Interface changes in a nanobody against a DUF427 domain-containing protein

The target was a DUF427 domain-containing protein: MKASWNGVVVAESDDTVLVEGNHYFPESALKREYFTFSNHKTMCPWKGQATYLSLLINGELNADAAWTYVDPKPEAEQIRGRVAFWKGVKVTE

The starting nanobody, numbered sequentially along its chain, was: QLQLVESGGGLVQAGGSMRLSCAASRNFNLRDAGWHRQAPGKQRELVAKIGILGLAYADSVKGRFTISRDNTKNTVYLQMNSLKVEDTAVYYCAAFDPDRERLYWGQGTQVTVSS

This is the structural model for those sequences.
């Protein structure tokens, strides 16, 4: 699986977990140079609190383009620390 | 207003070392900061970054350059060792402010590596 935005691959792994139609990438698969801080957080009733990351590529920002559950509820243990993408980030094989 | 000020550039012989500093204004959070460089006729490129996922280095500088941060001085450093002529460029400090969702740049400092 590859995650791409703005013509750039930001994550690539054969070891993703699919939950609710979202591929969750291991953190080690992320190209660290393209990620920056987000202050955004959301709450999922069964997964717990999601924290967000932004993409910053060649000066272009995609705010809150990725999320992770660093301390998920027990039912979501399989995605602990993994990263999923939205907001126009393309996930392909 | 957020400000970044680079210092430490200049002329150095190939194989030598140099340390760049980037001082940030008092309320600027340097958790997401890095160094970029631009050589004549080339695009600005990332050299090293401290970010949400830890440290990142350009392949061309791995093992030779080290980025570090001193939060008590609100300063980010670039230690450059084993310098090559190809490292000649203007070096820019950059930092991302998540509250303003904006990338801020310093004025740049010239590094010239002579053979």
């Amino acid at each position: 699986m590859k995650a791409s935005w703005n013509g750039v691959v930001v994550a690539e792994s054969d070891d993703t977990v699919l939950v609710e139609g979202n591929h969750y990438f291991p953190e080690s698969a992320l190209k660290r140079e393209y990620f920056t801080f987000s202050n955004h957080k959301t709450m999922c009733p069964w997964k717990g609190q999601a924290t967000y990351l932004s993409l910053l590529i060649n000066g272009e920002l995609n705010a809150d383009a990725a999320w992770t559950y660093v301390d998920p509820k027990p039912e979501a243990e399989q995605i602990r620390g993994r990263v999923a993408f939205w907001k126009g980030v393309k996930v392909t094989e | 207003q957020l400000q970044l000020v680079e210092s430490g550039g200049g002329l150095v012989q190939a194989g030598g070392s140099m340390r760049l500093s980037c001082a940030a204004s008092r309320n600027f959070n340097l958790r997401d900061a890095g160094w970029h460089r631009q050589a004549p006729g080339k695009q600005r490129e990332l050299v090293a970054k401290i970010g949400i996922l830890g440290l990142a280095y350009a392949d061309s500088v791995k093992g030779r350059f080290t980025i570090s941060r001193d939060n008590t001085k609100n300063t980010v450093y670039l230690q450059m060792n084993s310098l090559k002529v190809e490292d000649t460029a203007v070096y820019y400090c950059a930092a991302f402010d998540p509250d303003r969702e904006r990338l801020y740049w310093g004025q740049g400092t010239q590094v010239t590596v002579s053979s």

All structures and all shifts in binding described here were predicted by computation, and none was confirmed by measurement.

Variant 1. With glutamine in place of Phe96, the nanobody was predicted to be a far weaker binder than its parent, the starting design. Phe96, in the binder's CDR3 loop, had rested against target Thr36 and Leu61. Glutamine offers a flexible, polar amide where there had been a flat, nonpolar ring, and the loss of that packing was a plausible cause. The variant could not be placed reliably on the target, and the change was dropped.

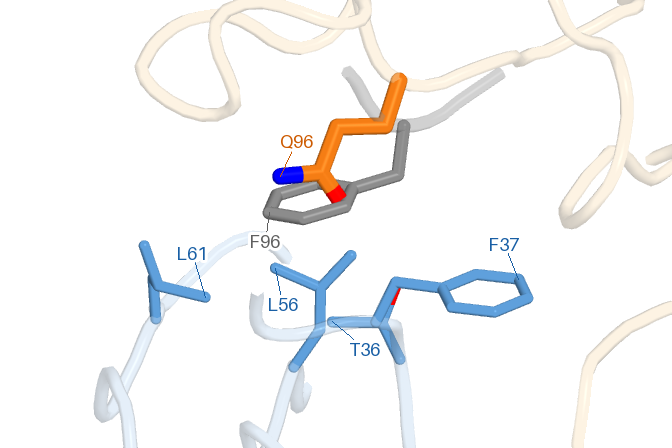
Glutamine (orange) in place of binder Phe96 (gray), laid onto the parent's pose, with target Thr36, Phe37, Leu56 and Leu61 in blue. These views use one predicted model apiece and draw its polar contacts as dashes; the discussion ignores those that don't recur across predictions.

Variant 2. For predicted binding, serine in place of Phe96 was severely detrimental. No dependable binding arrangement emerged, and the parent was kept. Serine is much too short to fill the space the ring had occupied by target Thr36 and Leu61. Taken with the glutamine result, this suggested that the position needed nonpolar bulk.

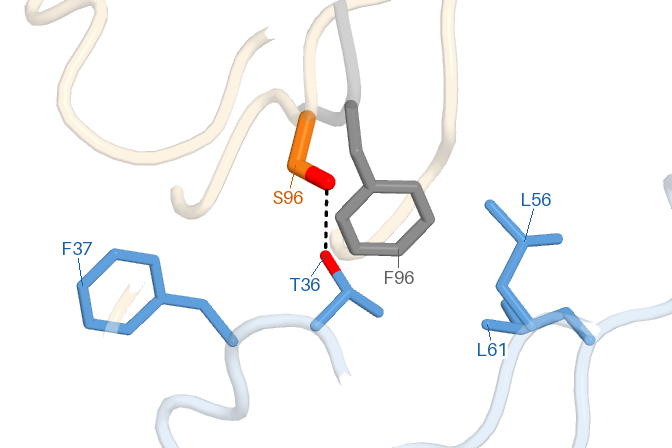
Serine in place of binder Phe96, near target Thr36, Phe37, Leu56 and Leu61.

Variant 3. With histidine in place of Leu53 and glycine in place of Phe96, modelled recognition of the target was far poorer. In the parent, binder Leu53 in CDR2 nestled among target Glu27, Leu30, Arg32, Phe35 and the target's own Leu53. Histidine made that side chain more polar, while glycine removed the ring at 96 altogether. The variant's placement was uncertain, and since losing Phe96 had already proved costly, the histidine could not be judged separately.

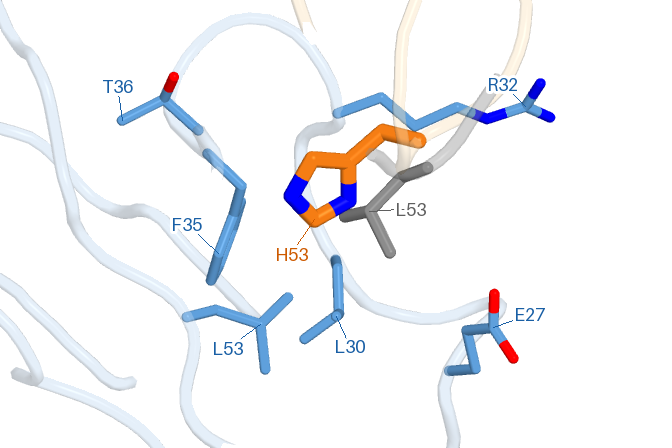
Histidine in place of binder Leu53, laid onto the parent's pose, among target Glu27, Leu30, Arg32, Phe35 and Leu53.

Variant 4. The computed effect of tryptophan in place of Lys49 and threonine in place of Asp99 was much weaker binding. Binder Lys49, in CDR2, had hydrogen-bonded to the backbone of target Glu33 and Phe35, and Asp99, in CDR3, to target Asn39. A rigid indole can hardly mimic the slender reach of lysine, and threonine lacks aspartate's carboxylate. Either change could have been responsible, and there was no trustworthy structure to inspect.

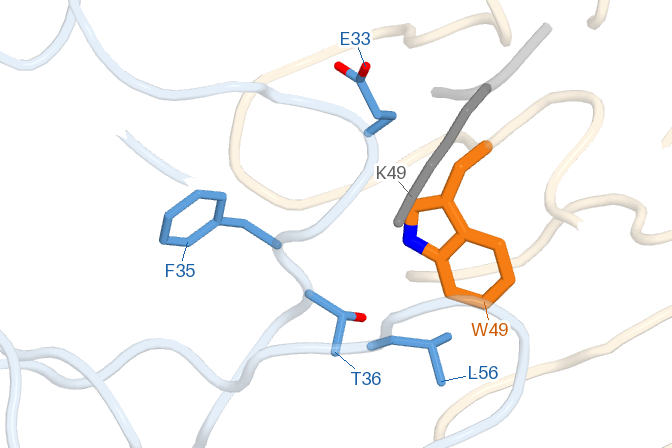
Tryptophan in place of binder Lys49, near target Glu33, Phe35, Thr36 and Leu56.

Variant 5. Modelling suggested that tyrosine in place of Arg31, with valine in place of Pro98, greatly hindered recognition of the target. Binder Arg31 in CDR1 and Pro98 in CDR3 had both leaned on target Phe37. Tyrosine may have fitted poorly beside that ring, or losing proline may have loosened CDR3. Without a credible model of the complex, both ideas remained conjecture, and the starting design stayed the parent.

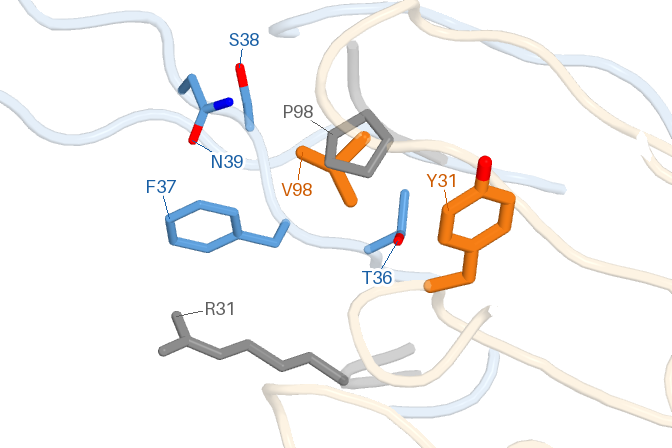
Tyrosine in place of binder Arg31 and valine in place of Pro98, beside target Thr36 through Asn39.

Variant 6. Carrying valine in place of Ala56, the binder formed a stronger predicted interaction than the parent did. Alanine at this CDR2 position had touched only target Glu33, whereas valine also reached its helical neighbor Arg32. Charged residues have nonpolar stems, and a small branched side chain can pack against them. That gain apparently outweighed the loss of binder Asp32's hydrogen bond to the target Phe37 backbone and of framework Leu46's contact with target Glu33. This variant became the parent.

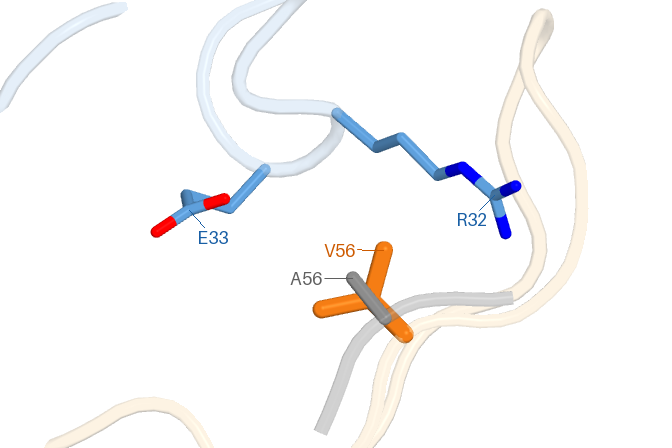
Valine in place of binder Ala56, beside target Arg32 and Glu33.

Variant 7. Against the new parent, the variant with aspartate in place of Arg31 and arginine in place of Glu101 was predicted to be the weaker binder. Binder Glu101, in CDR3, had touched target Leu61 and lain near the like-charged Asp64. Arginine instead touched target Ala63 and made a salt bridge with Asp64, while Asp31 still met target Phe37. Elsewhere, binder Asp32 regained its bond to the Phe37 backbone, but Lys49 lost its bond to the backbone of target Glu33. An attractive new charge pair thus did not guarantee a better design.

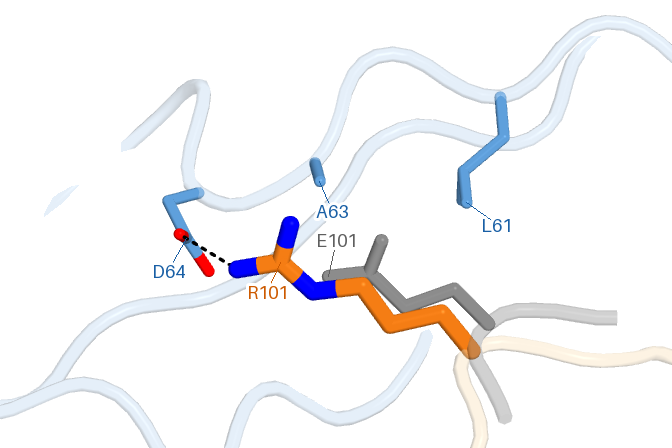
Arginine in place of binder Glu101, near target Leu61, Ala63 and Asp64.

Variant 8. On its own, aspartate in place of Arg31 was detrimental to predicted binding, so it could have accounted for the previous result. The contacts did not explain why: position 31 still touched target Phe37, and binder Asp32 even recovered its hydrogen bond to that residue's backbone. Perhaps the long arginine covered the aromatic ring better, or a further negative charge next to Asp32 was unfavorable.

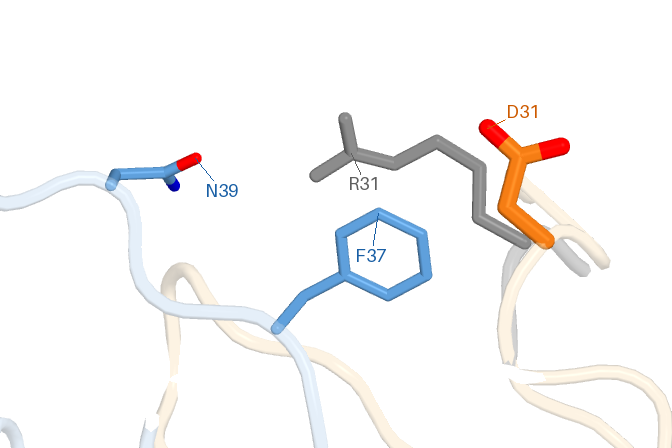
Aspartate in place of binder Arg31, beside target Phe37 and Asn39.

Variant 9. In the variant with aspartate in place of Arg31 and asparagine in place of Val56, computed recognition was far poorer, and no convincing pose was found. The drop exceeded that for aspartate alone, which pointed to an added cost from asparagine. Its polar amide was probably a poor substitute for valine against the stems of target Arg32 and Glu33. Neither change was kept.

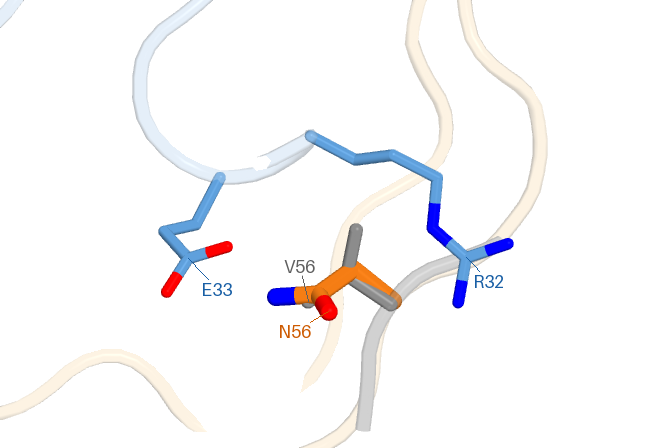
Asparagine in place of binder Val56, beside target Arg32 and Glu33.

Variant 10. The expected effect of proline in place of Ile52 and isoleucine in place of Leu55, both in CDR2, was much stronger binding. Proline kept the same target partners, Phe35, Thr36, Phe37 and Leu53. Binder Leu55 had only grazed target Arg32 in the parent, whereas Ile55 hydrogen-bonded to it through its own backbone. Binder Arg31 gained a hydrogen bond to target Asn39, and Asp32 regained its bond to the Phe37 backbone, although binder Leu53 lost touch with target Leu53. Proline restricts the backbone and may have held the loop in a favorable shape, but the credit could not be divided. Both changes passed into the new parent.

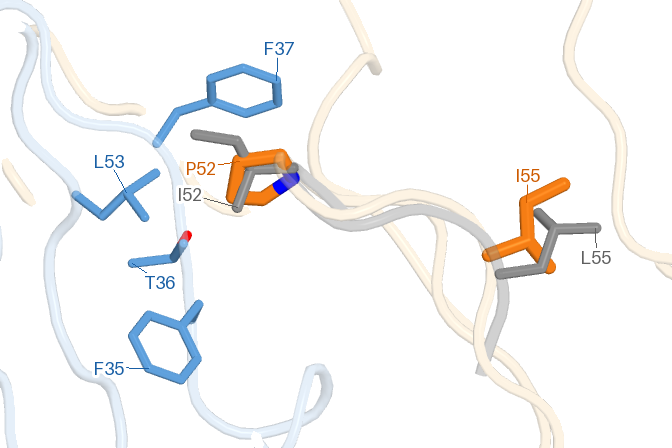
Proline in place of binder Ile52 and isoleucine in place of Leu55, with target Phe35, Thr36, Phe37 and Leu53.

Variant 11. The model suggested that arginine in place of Glu101 left recognition of the target about the same. Arginine kept the contact with target Leu61, added Ala63, and replaced the like-charge approach to Asp64 with a salt bridge. Such bridges often yield little at a protein surface, where water competes for both charges and a long side chain must give up its freedom. That may have applied here, and the parent kept Glu101.

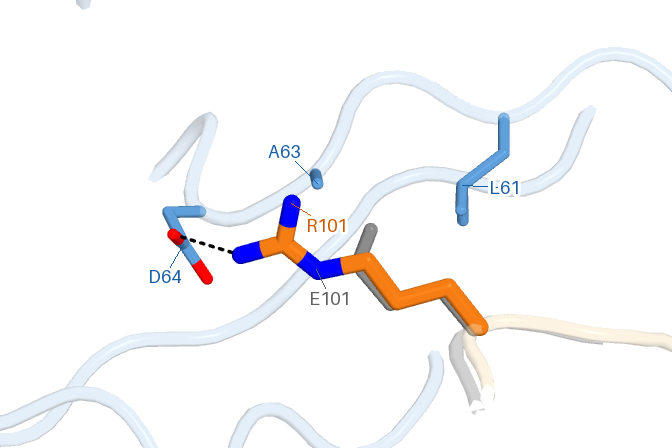
Arginine in place of binder Glu101, with target Leu61, Ala63 and Asp64.

Variant 12. With lysine in place of Leu53 and tyrosine in place of Asp99, the binder's modelled interaction was far weaker than the parent's. Lysine formed a salt bridge with target Glu27 and, through its backbone, a hydrogen bond to Arg32, but it no longer lay against target Phe35. Tyrosine touched target Asn39 without the hydrogen bond that aspartate had made. Putting a charge into a partly nonpolar site may have cost more than the bridge repaid, though the change at 99 could also have been to blame.

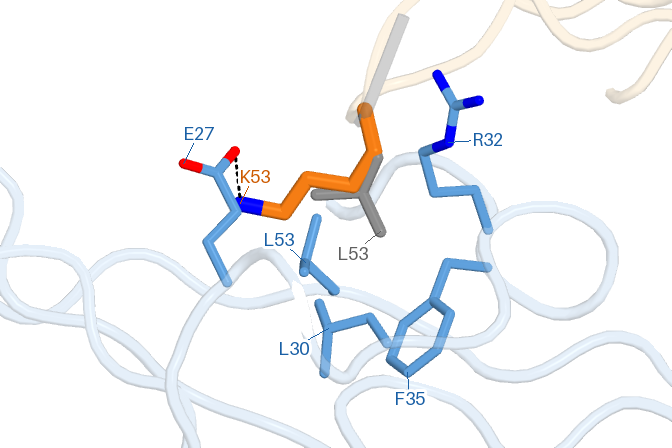
Lysine in place of binder Leu53, among target Glu27, Leu30, Arg32, Phe35 and Leu53.

Variant 13. Compared with the parent, the variant with glutamine in place of Phe96 and serine in place of Pro98 was predicted to bind much more weakly. Glutamine hydrogen-bonded to target Thr36 and the Phe37 backbone, and the serine backbone to target Asn39. Gone, however, was the packing of Phe96 against target Thr36 and Leu61, and of Pro98 against target Phe37 and Asn39. Binder Asp99 also lost its bond to Asn39, and Glu101 its contact with Leu61. New hydrogen bonds seemed a poor trade for nonpolar packing, in keeping with the earlier changes at 96.

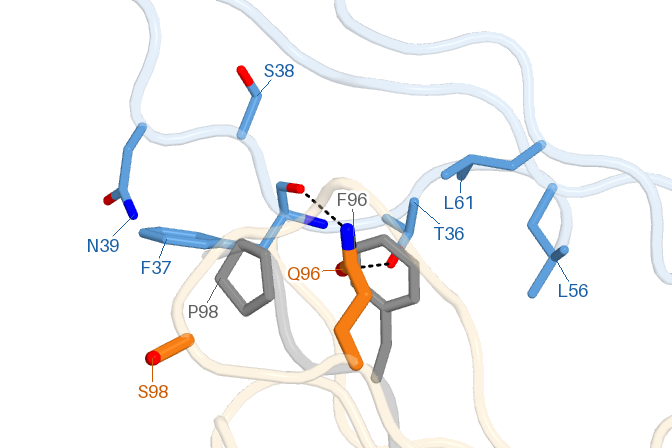
Glutamine in place of binder Phe96 and serine in place of Pro98, near target Thr36, Phe37, Asn39 and Leu61.

Variant 14. As far as computed binding went, leucine in place of Arg31 with alanine in place of Asp32 was detrimental. Both new side chains still touched target Phe37, but neither could form hydrogen bonds. CDR1 therefore lost its bonds to target Asn39, Thr36 and the Phe37 backbone. Those losses probably explained the decline, despite a new contact between binder Lys49 and target Glu33, though each change's share was unknown.

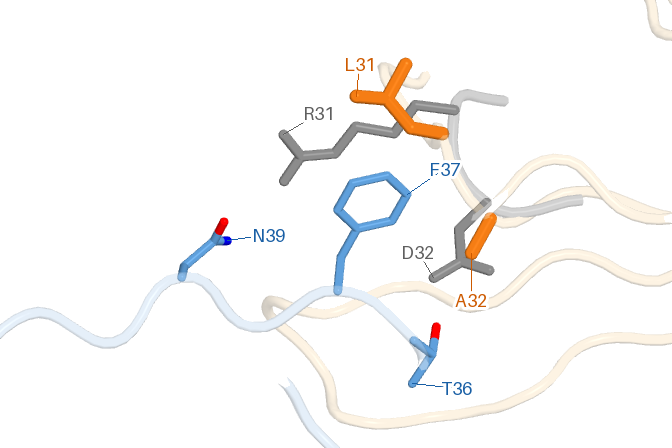
Leucine in place of binder Arg31 and alanine in place of Asp32, beside target Thr36, Phe37 and Asn39.

Variant 15. The predicted effect of methionine in place of Pro52 was far weaker binding, with no well-defined position on the target. Proline had sat against target Phe35, Thr36, Phe37 and Leu53, as had isoleucine before it. Methionine is also nonpolar, so shape was the likelier problem: its longer, more flexible chain may have crowded the site or left CDR2 less well organized.

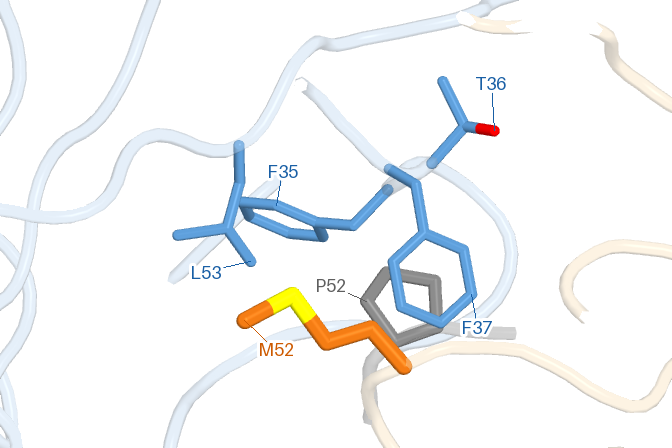
Methionine in place of binder Pro52, near target Phe35, Thr36, Phe37 and Leu53.

Variant 16. Modelling indicated that phenylalanine in place of Leu103 hindered recognition of the target. Either residue at this CDR3 position lay against target Leu56, so the contacts offered no clear explanation. The larger, flatter ring found no new partner and may simply have fitted less well. The parent was retained.

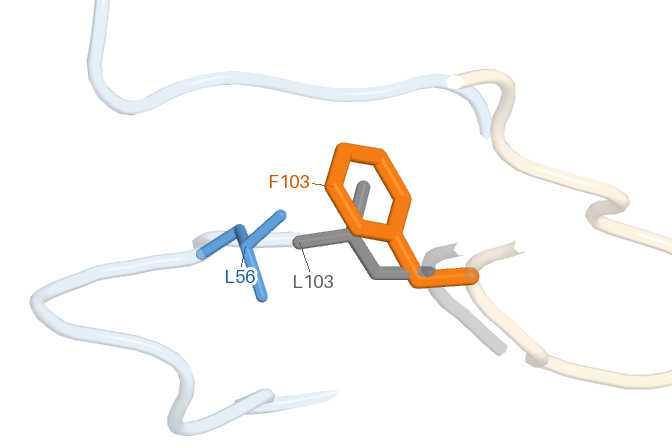
Phenylalanine in place of binder Leu103, beside target Leu56.

The best design overall was variant 10, predicted to bind far better than the starting nanobody and with a confidently modelled interface. It carried proline in place of Ile52, isoleucine in place of Leu55 and valine in place of Ala56, all in CDR2.

Its sequence was: QLQLVESGGGLVQAGGSMRLSCAASRNFNLRDAGWHRQAPGKQRELVAKIGPLGIVYADSVKGRFTISRDNTKNTVYLQMNSLKVEDTAVYYCAAFDPDRERLYWGQGTQVTVSS

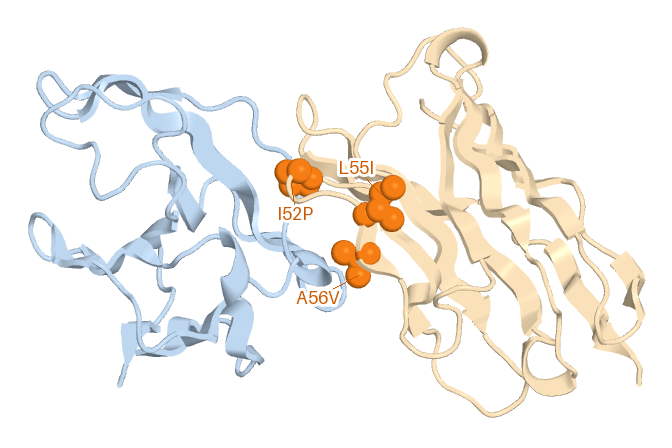
The final complex, with the target in pale blue, the binder in pale orange and the side chains that differ from the start as orange spheres.

The predictions favored a binder that gripped the target's loop from Phe35 to Asn39 and the adjoining helical residues Arg32 and Glu33. In CDR2, that meant compact nonpolar side chains: proline at 52 together with isoleucine at 55, leucine at 53 against target Leu30 and Phe35, and valine at 56 against the helix. In CDR3, they favored phenylalanine at 96 against target Thr36 and Leu61, and leucine at 103 against target Leu56. Around this packing, the best design kept hydrogen bonds from binder Arg31, Asp32, Lys49 and Asp99, with Pro98 resting on target Phe37, although of these only Arg31 was ever changed alone.

The predictions argued against polar or tiny residues at binder position 96, aspartate at 31, methionine at 52, phenylalanine at 103 and probably asparagine at 56. Histidine and lysine at 53 were suspect, but appeared only alongside other changes. A salt bridge to target Asp64 brought no clear gain, and variants that traded nonpolar packing at 53 or 96 for new polar contacts were predicted to bind much more weakly.